# Designing a nanobody against a glyoxalase-like domain-containing protein

The target is a glyoxalase-like domain-containing protein from Actinomycetes.

Target sequence: MGLRVDLTLDTRDAVTLAAFWKLALGYEDEPPPAPFTTRDEWVASFGEDPDDAGGGGAWLRDPAGAGPRLVLLDVPEPKVAKNRLHLDIRVAAGPDPWQGITAKADELVAAGGSVQQVYPGHHIVMTDPEGNEFCVGN

Starting nanobody, numbered sequentially along the chain: QVQLVESGGGLVQAGGSLRLSCVVSGSVRRILSMGWYRQAPGKQRELVAAIELTTGIEYVDSVKGRFTISKDNAKKTVYLQMNSLKPEDTADYFCNLALRTPPREQVWGQGTQVTVSS

Folding the sequences together gives this model.
Amino acid sequence: MGLRVDLTLDTRDAVTLAAFWKLALGYEDEPPPAPFTTRDEWVASFGEDPDDAGGGGAWLRDPAGAGPRLVLLDVPEPKVAKNRLHLDIRVAAGPDPWQGITAKADELVAAGGSVQQVYPGHHIVMTDPEGNEFCVGN
Amino acid sequence: QVQLVESGGGLVQAGGSLRLSCVVSGSVRRILSMGWYRQAPGKQRELVAAIELTTGIEYVDSVKGRFTISKDNAKKTVYLQMNSLKPEDTADYFCNLALRTPPREQVWGQGTQVTVSS
């Protein structure tokens, strides 16, 4: 019927980045396909030489089922330029919308993110632990 | 460098079974997917079944419950078990590997013909 959009983010360390994005998005780990019980078993099932394996990944989903799946894949190349696509995290507006934005940004800094630019009363530009740009706003 | 060789095609009556094999040779790393595609005369090539790193095991709706993809790592072989074959399954069947390398490189086999007579 309609299209389904999944997101894939290349990373040098899917485990570390998954911890950040689970917190940032309120996402959870997606279980592996049957009959596998762990993601390590799933990755190993591809039969690659352990010394040459492309590494693993992390599979994240919205527990509410509304947002897209986020798959993090280990890759050897580092980030070298500004991302041309980024996520906008929209916190629910409360009685003090700016306080909600700053509280979320503070939470993410504590989790390993960094503030890049503040636009008071509007949004905050941030990076994740690997330098991927994103925004927090309403 | 990486090569895929299919076998197991042939002529079979409707309701019958075939098992396709795809032997992978060469050094294979950074696999994104392993799968089977088919192309019937006058139609576009379509996915039949795949083992996808990101999404799991996928089948086109028309073969669910009848076809099973599997692999044997020791033999470096990907299989497609095709049961309850129908004339509409008649096609050339191609093995495919997709790799994570940029750009996302694909490797194809030469194909094996499956003909299902009514």

All structures and effects described here come from a prediction model, with no binding measured.

## CDR2, CDR1 and CDR3 at the interface

Q: With the starting nanobody as the template, what does L53P in CDR2 do?

A: The mutant is predicted to bind far worse. L53 rests against target F46, W59 and L73, and its backbone hydrogen-bonds to W42 and W59. With proline, the model cannot place the nanobody confidently. Proline restricts the backbone and lacks an amide hydrogen, so it probably disrupts this fit.

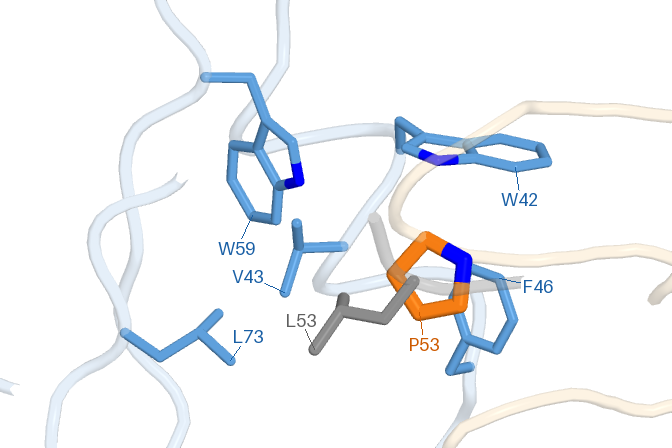
L53P beside target W42, F46, W59 and L73, with the old side chain gray, the new one orange and target residues blue. Each close-up shows one of several predicted models, with close polar atoms joined by dashes; a bond that most other predictions lack is treated as absent in the text.

Q: How does I31R in CDR1 fare?

A: Predicted affinity falls. I31 packs against target F46 and E48 and bonds to E48 through its backbone. Arginine keeps contact with F46 and bonds to its backbone, but loses E48, as does binder R30. An opposite charge nearby does not guarantee a salt bridge.

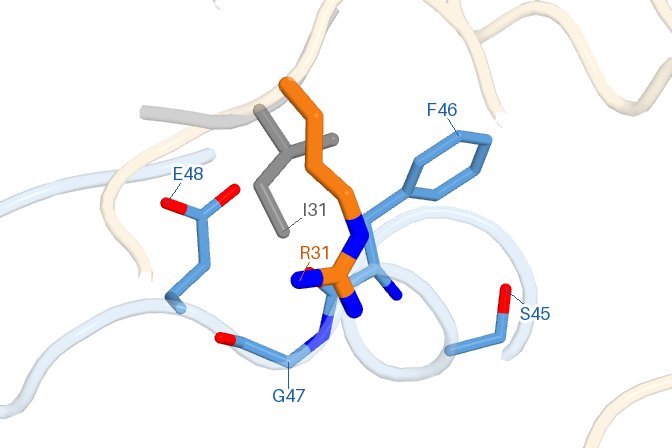
I31R beside target F46, G47 and E48.

Q: What about R100L in CDR3?

A: This change is expected to hurt. R100 hydrogen-bonds to the backbone of target G55, which a leucine side chain cannot do, and no reliable placement emerges. Losing a positive charge against this acidic target may also contribute.

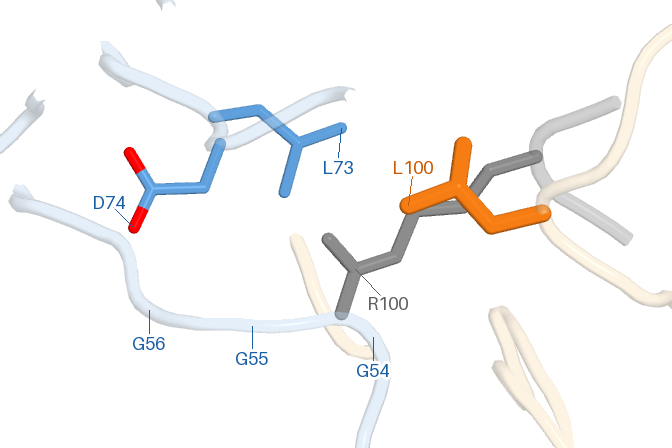
R100L beside target G55, L73 and D74.

Q: Does S27P in CDR1 alter binding?

A: Predicted affinity holds steady. S27 only grazes target D52, and proline makes no lasting contact, so little seems to be at stake.

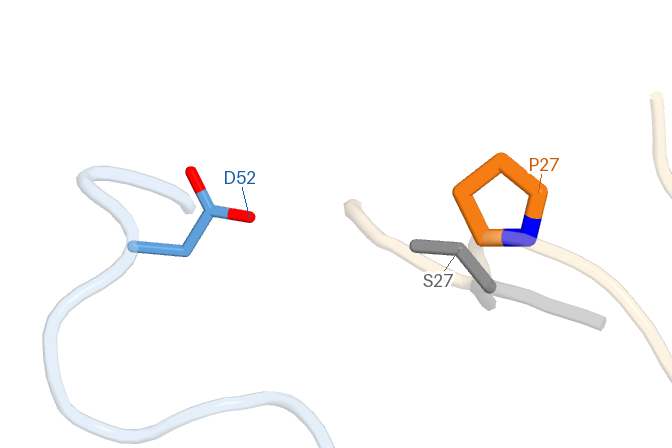
S27P beside target D52.

## CDR2 around target W42 and the edge of CDR1

Q: What happens with E52Y in CDR2?

A: It is predicted to destabilize the complex. Tyrosine, like glutamate, only brushes target W42 and F46. Some contacts form elsewhere, but the backbone bonds from binder R30 to target E48 and from binder T54 to target R69 disappear. The bulky ring may shift the loops without adding useful packing.

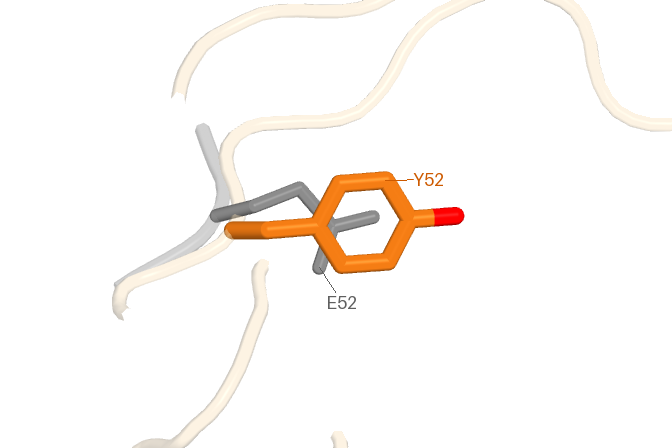
E52Y, with no target residue close enough to be drawn.

Q: And G56M, further along CDR2?

A: Predicted affinity falls sharply. Binder G56 lightly touches target P33 and W42, and methionine leaves the binding position uncertain. The loop may need glycine's small size or its unusual backbone freedom.

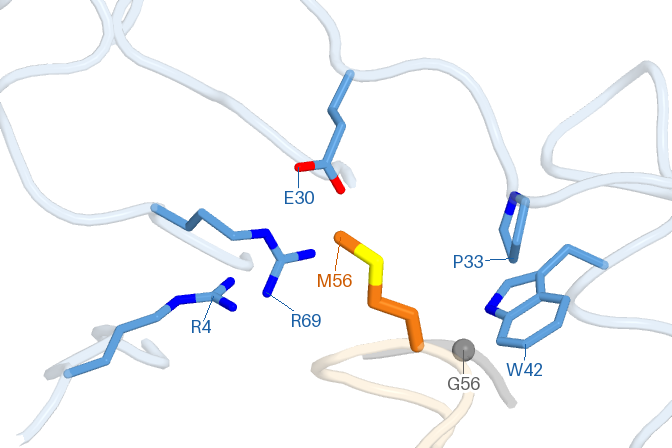
G56M beside target P33, W42 and R69.

Q: What does the neighbouring change I57V do?

A: The mutant is predicted to bind about as well as the template. Neither side chain contacts the target consistently, which may explain why removing a methyl group matters little. Binder R30 gains a bond to the backbone of target G54, with no evident benefit.

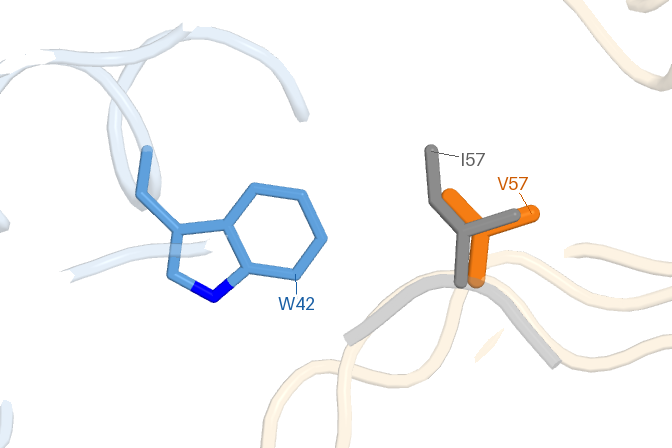
I57V beside target W42.

Q: How does V28N in CDR1 compare?

A: It is expected to hurt. Valine only skims target E48, whereas asparagine packs against E48 and D49. However, binder R30 and I31 lose their backbone bonds to E48, and binder R29 leaves target D52. A branched nonpolar residue may be better at holding the loop in shape.

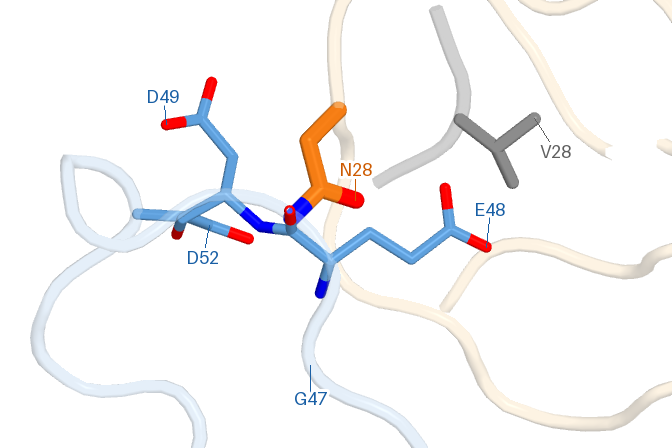
V28N beside target E48, D49 and D52.

Q: What is the effect of R29K in CDR1?

A: Predicted affinity is essentially unchanged. Lysine lies against target D52 as arginine does, and both offer a long, positive side chain to this acidic loop.

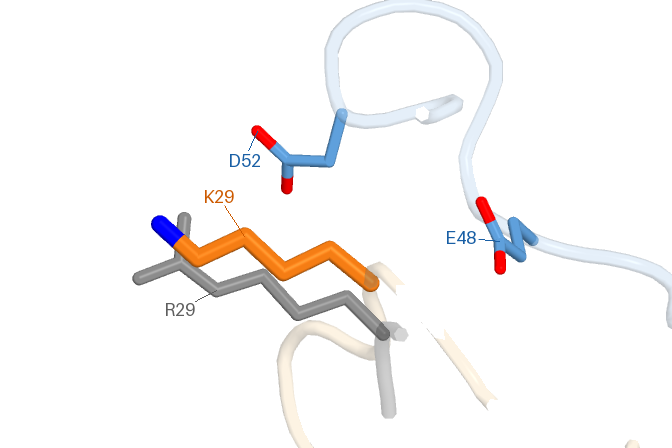
R29K beside target E48 and D52.

Q: Returning to CDR2, what does E52D do?

A: It is expected to neither help nor hurt. Aspartate keeps the charge and the faint contact with target W42 and F46. Gains elsewhere, including a salt bridge from binder R30 to target D74, may offset the bonds lost from binder T54 to target W59 and from binder R100 to target G55.

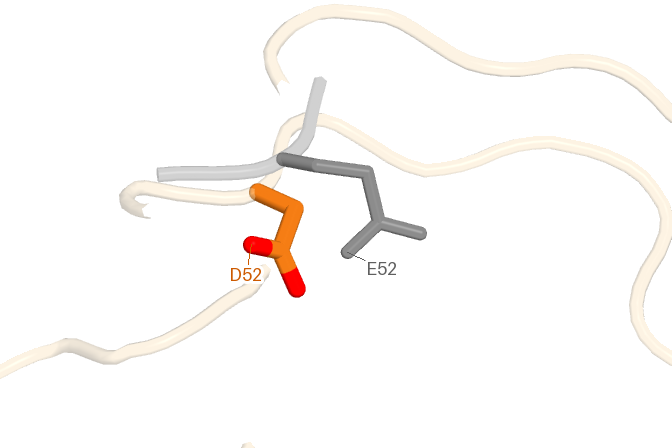
E52D, with no target residue close enough to be drawn.

## The hydrophobic patch and CDR3

Q: What happens when L32M and M34F in CDR1 are combined with L53M in CDR2?

A: Predicted affinity rises, and this mutant becomes the template. Binder M32 packs against target L73, which leucine hardly reached. F34 takes over methionine's contact with target F46, pairing two aromatic residues. M53 keeps target F46 and W59 and trades L73 for V43, while its backbone bonds to R39 and W42. Binder R30 loses its bond to target E48. A closer hydrophobic fit is a plausible explanation, but no single change can be credited.

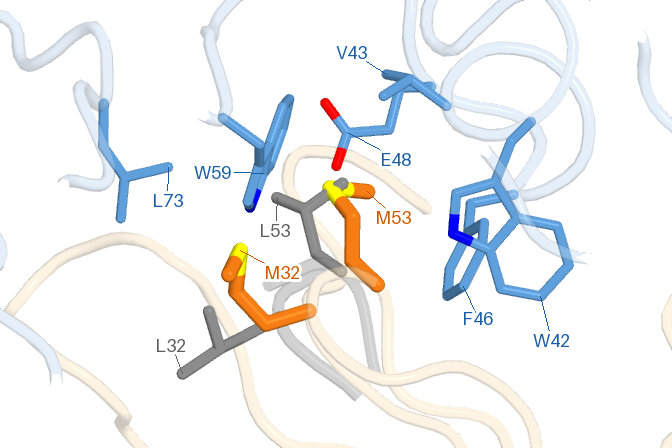
L53M and L32M beside target W42, V43, F46, W59 and L73.

Q: On this template, what does P102G in CDR3 do?

A: It is predicted to stabilize the complex and is carried forward. Proline has no steady contact, while glycine's backbone hydrogen-bonds to target E77. Glycine supplies an amide hydrogen and flexibility, either of which could allow this. In CDR1, V28 gains a backbone-to-backbone bond with target D49 and R30 regains target E48, though CDR2 loses contacts with target R39 and V43.

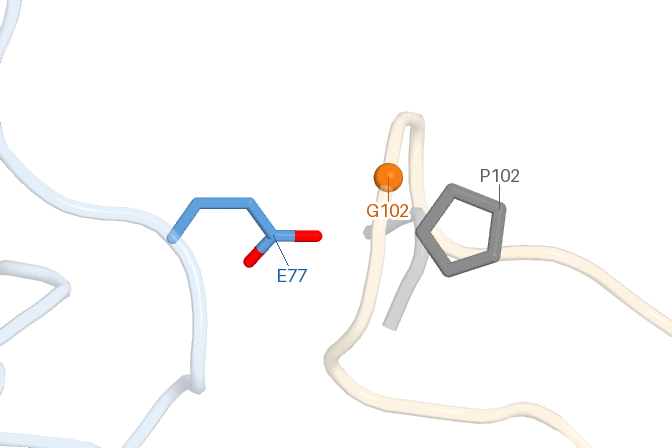
P102G beside target E77.

Q: How does R100Y in CDR3 fare?

A: The mutant is predicted to bind worse. In the current template, R100 forms a salt bridge with target E48, packs against L73 and bonds to the backbone of D74. Tyrosine bonds to target W59 and packs against V71 and L73, but gives up E48 and D74. Binder M32 also loses target L73. Together with R100L, this suggests that arginine's charge and hydrogen bonding matter more here than nonpolar bulk.

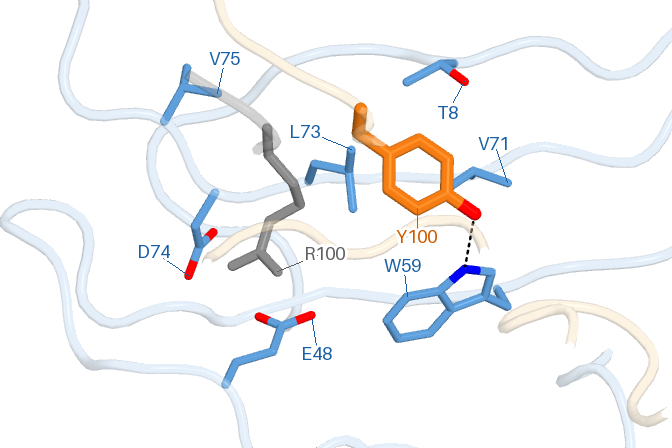
R100Y beside target E48, W59, V71, L73 and D74.

Q: What about I31M, G56A and T101D together, one in each CDR?

A: Predicted affinity drops steeply. In the template, I31 contacts target F46 and E48, binder G56 sits near target P33 and W42, and T101 packs against target P76. The mutant has no dependable modelled position. Methionine could loosen the packing, alanine could strain CDR2, or aspartate could repel target E77, but these possibilities cannot be separated.

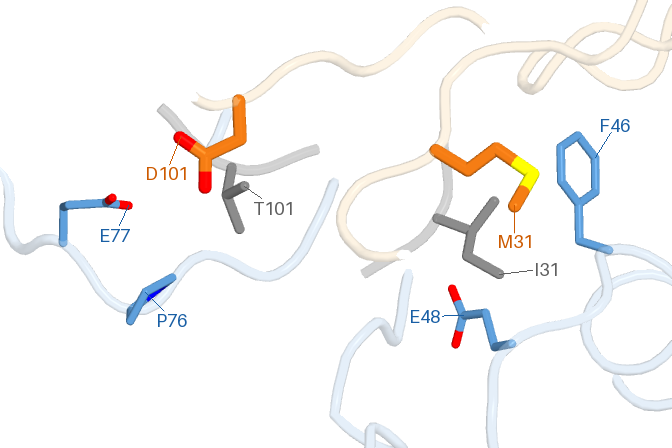
I31M and T101D beside target F46, E48, P76 and E77.

## Around target S45 and D49

Q: What does S27Q in CDR1 do?

A: Predicted affinity stays about level. S27 now hydrogen-bonds to target D49, and glutamine simply rests against that residue. Binder R29 gains a bond to the backbone of target P50, while binder R30 leaves target V75. The serine's bond appears dispensable.

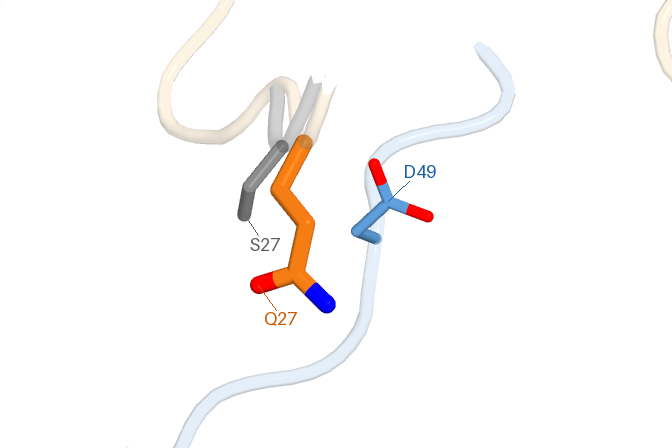
S27Q beside target D49.

Q: And I51Q in CDR2?

A: This change is expected to help, and it joins the template. Glutamine keeps isoleucine's packing against target W42 and F46 and adds a hydrogen bond to S45. Its methylene groups can lie against the rings while its amide finds a polar partner, which probably explains the gain. Binder I57 also settles against target W42 and binder N73 bonds to the backbone of target A44, although binder K71 stops packing against F46.

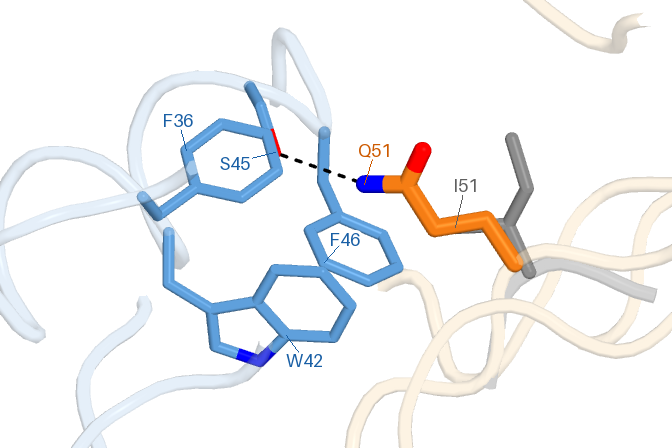
I51Q beside target W42, S45 and F46.

Q: What does V28I in CDR1 do?

A: The mutant is predicted to bind much like the template, which is retained. Both residues bond to target D49 through their backbone, and a new salt bridge from binder R30 to target D74 brings no clear gain. Unlike asparagine, isoleucine keeps valine's branched nonpolar character, which may preserve the loop.

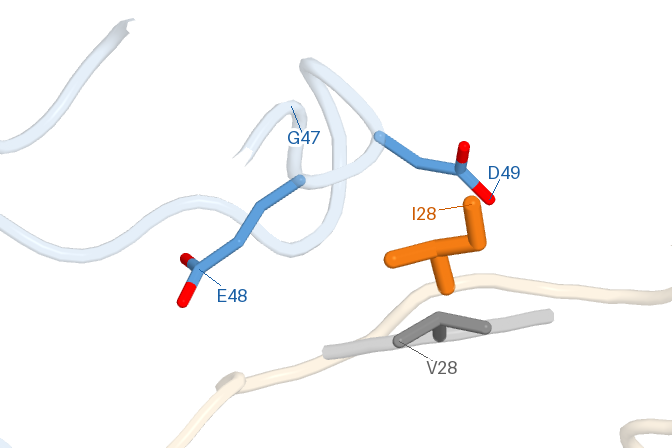
V28I beside target G47, E48 and D49.

## What this target wants

The best design carries L32M, M34F, I51Q, L53M and P102G. It has a confidently modelled interface and is predicted to bind far better than the starting nanobody.

Its sequence is: QVQLVESGGGLVQAGGSLRLSCVVSGSVRRIMSFGWYRQAPGKQRELVAAQEMTTGIEYVDSVKGRFTISKDNAKKTVYLQMNSLKPEDTADYFCNLALRTGPREQVWGQGTQVTVSS

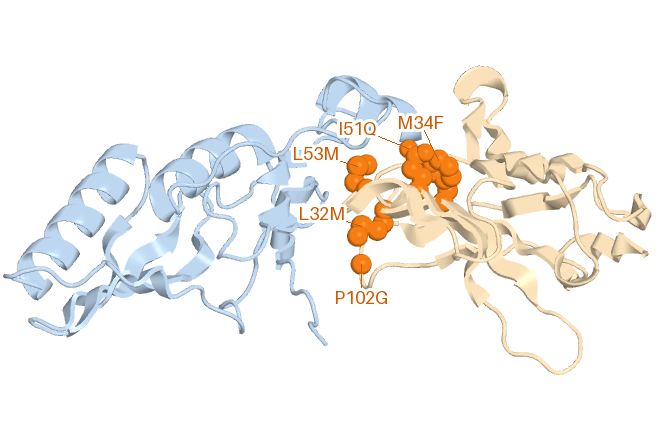
The final complex, with the target pale blue, the binder pale orange and the side chains that differ from the start shown as orange spheres.

The predictions favor nonpolar packing over target W42, F46, W59 and L73. Binder I31, M32, F34 and M53 provide it, though the last three are supported only as a set. Beside them, binder T54 packs against target V71 and L73, and position 51 favors a glutamine that covers the rings while reaching target S45. Framework residues K71 and N73 bond to the target's backbone from A44 to F46.

Around this patch, the predictions favor positive side chains and available backbone groups facing the target's acids. Binder R100 pairs with target E48, R30 with D51, K76 with D49 and R104 with D10, although only R100 is tested among these. The CDR1 backbone bonds to target E48 and D49, apparently best with a branched nonpolar residue at 28, and glycine at 102 reaches target E77. Binder positions 27, 29 and 57 tolerate the changes tried.

The predictions argue against proline at binder position 53, methionine in place of glycine at 56, tyrosine at 52, arginine at 31, asparagine at 28, leucine or tyrosine at 100, and the combination of I31M, G56A and T101D. They favor new contacts that leave the backbone bonds of CDR1 and CDR2 largely intact.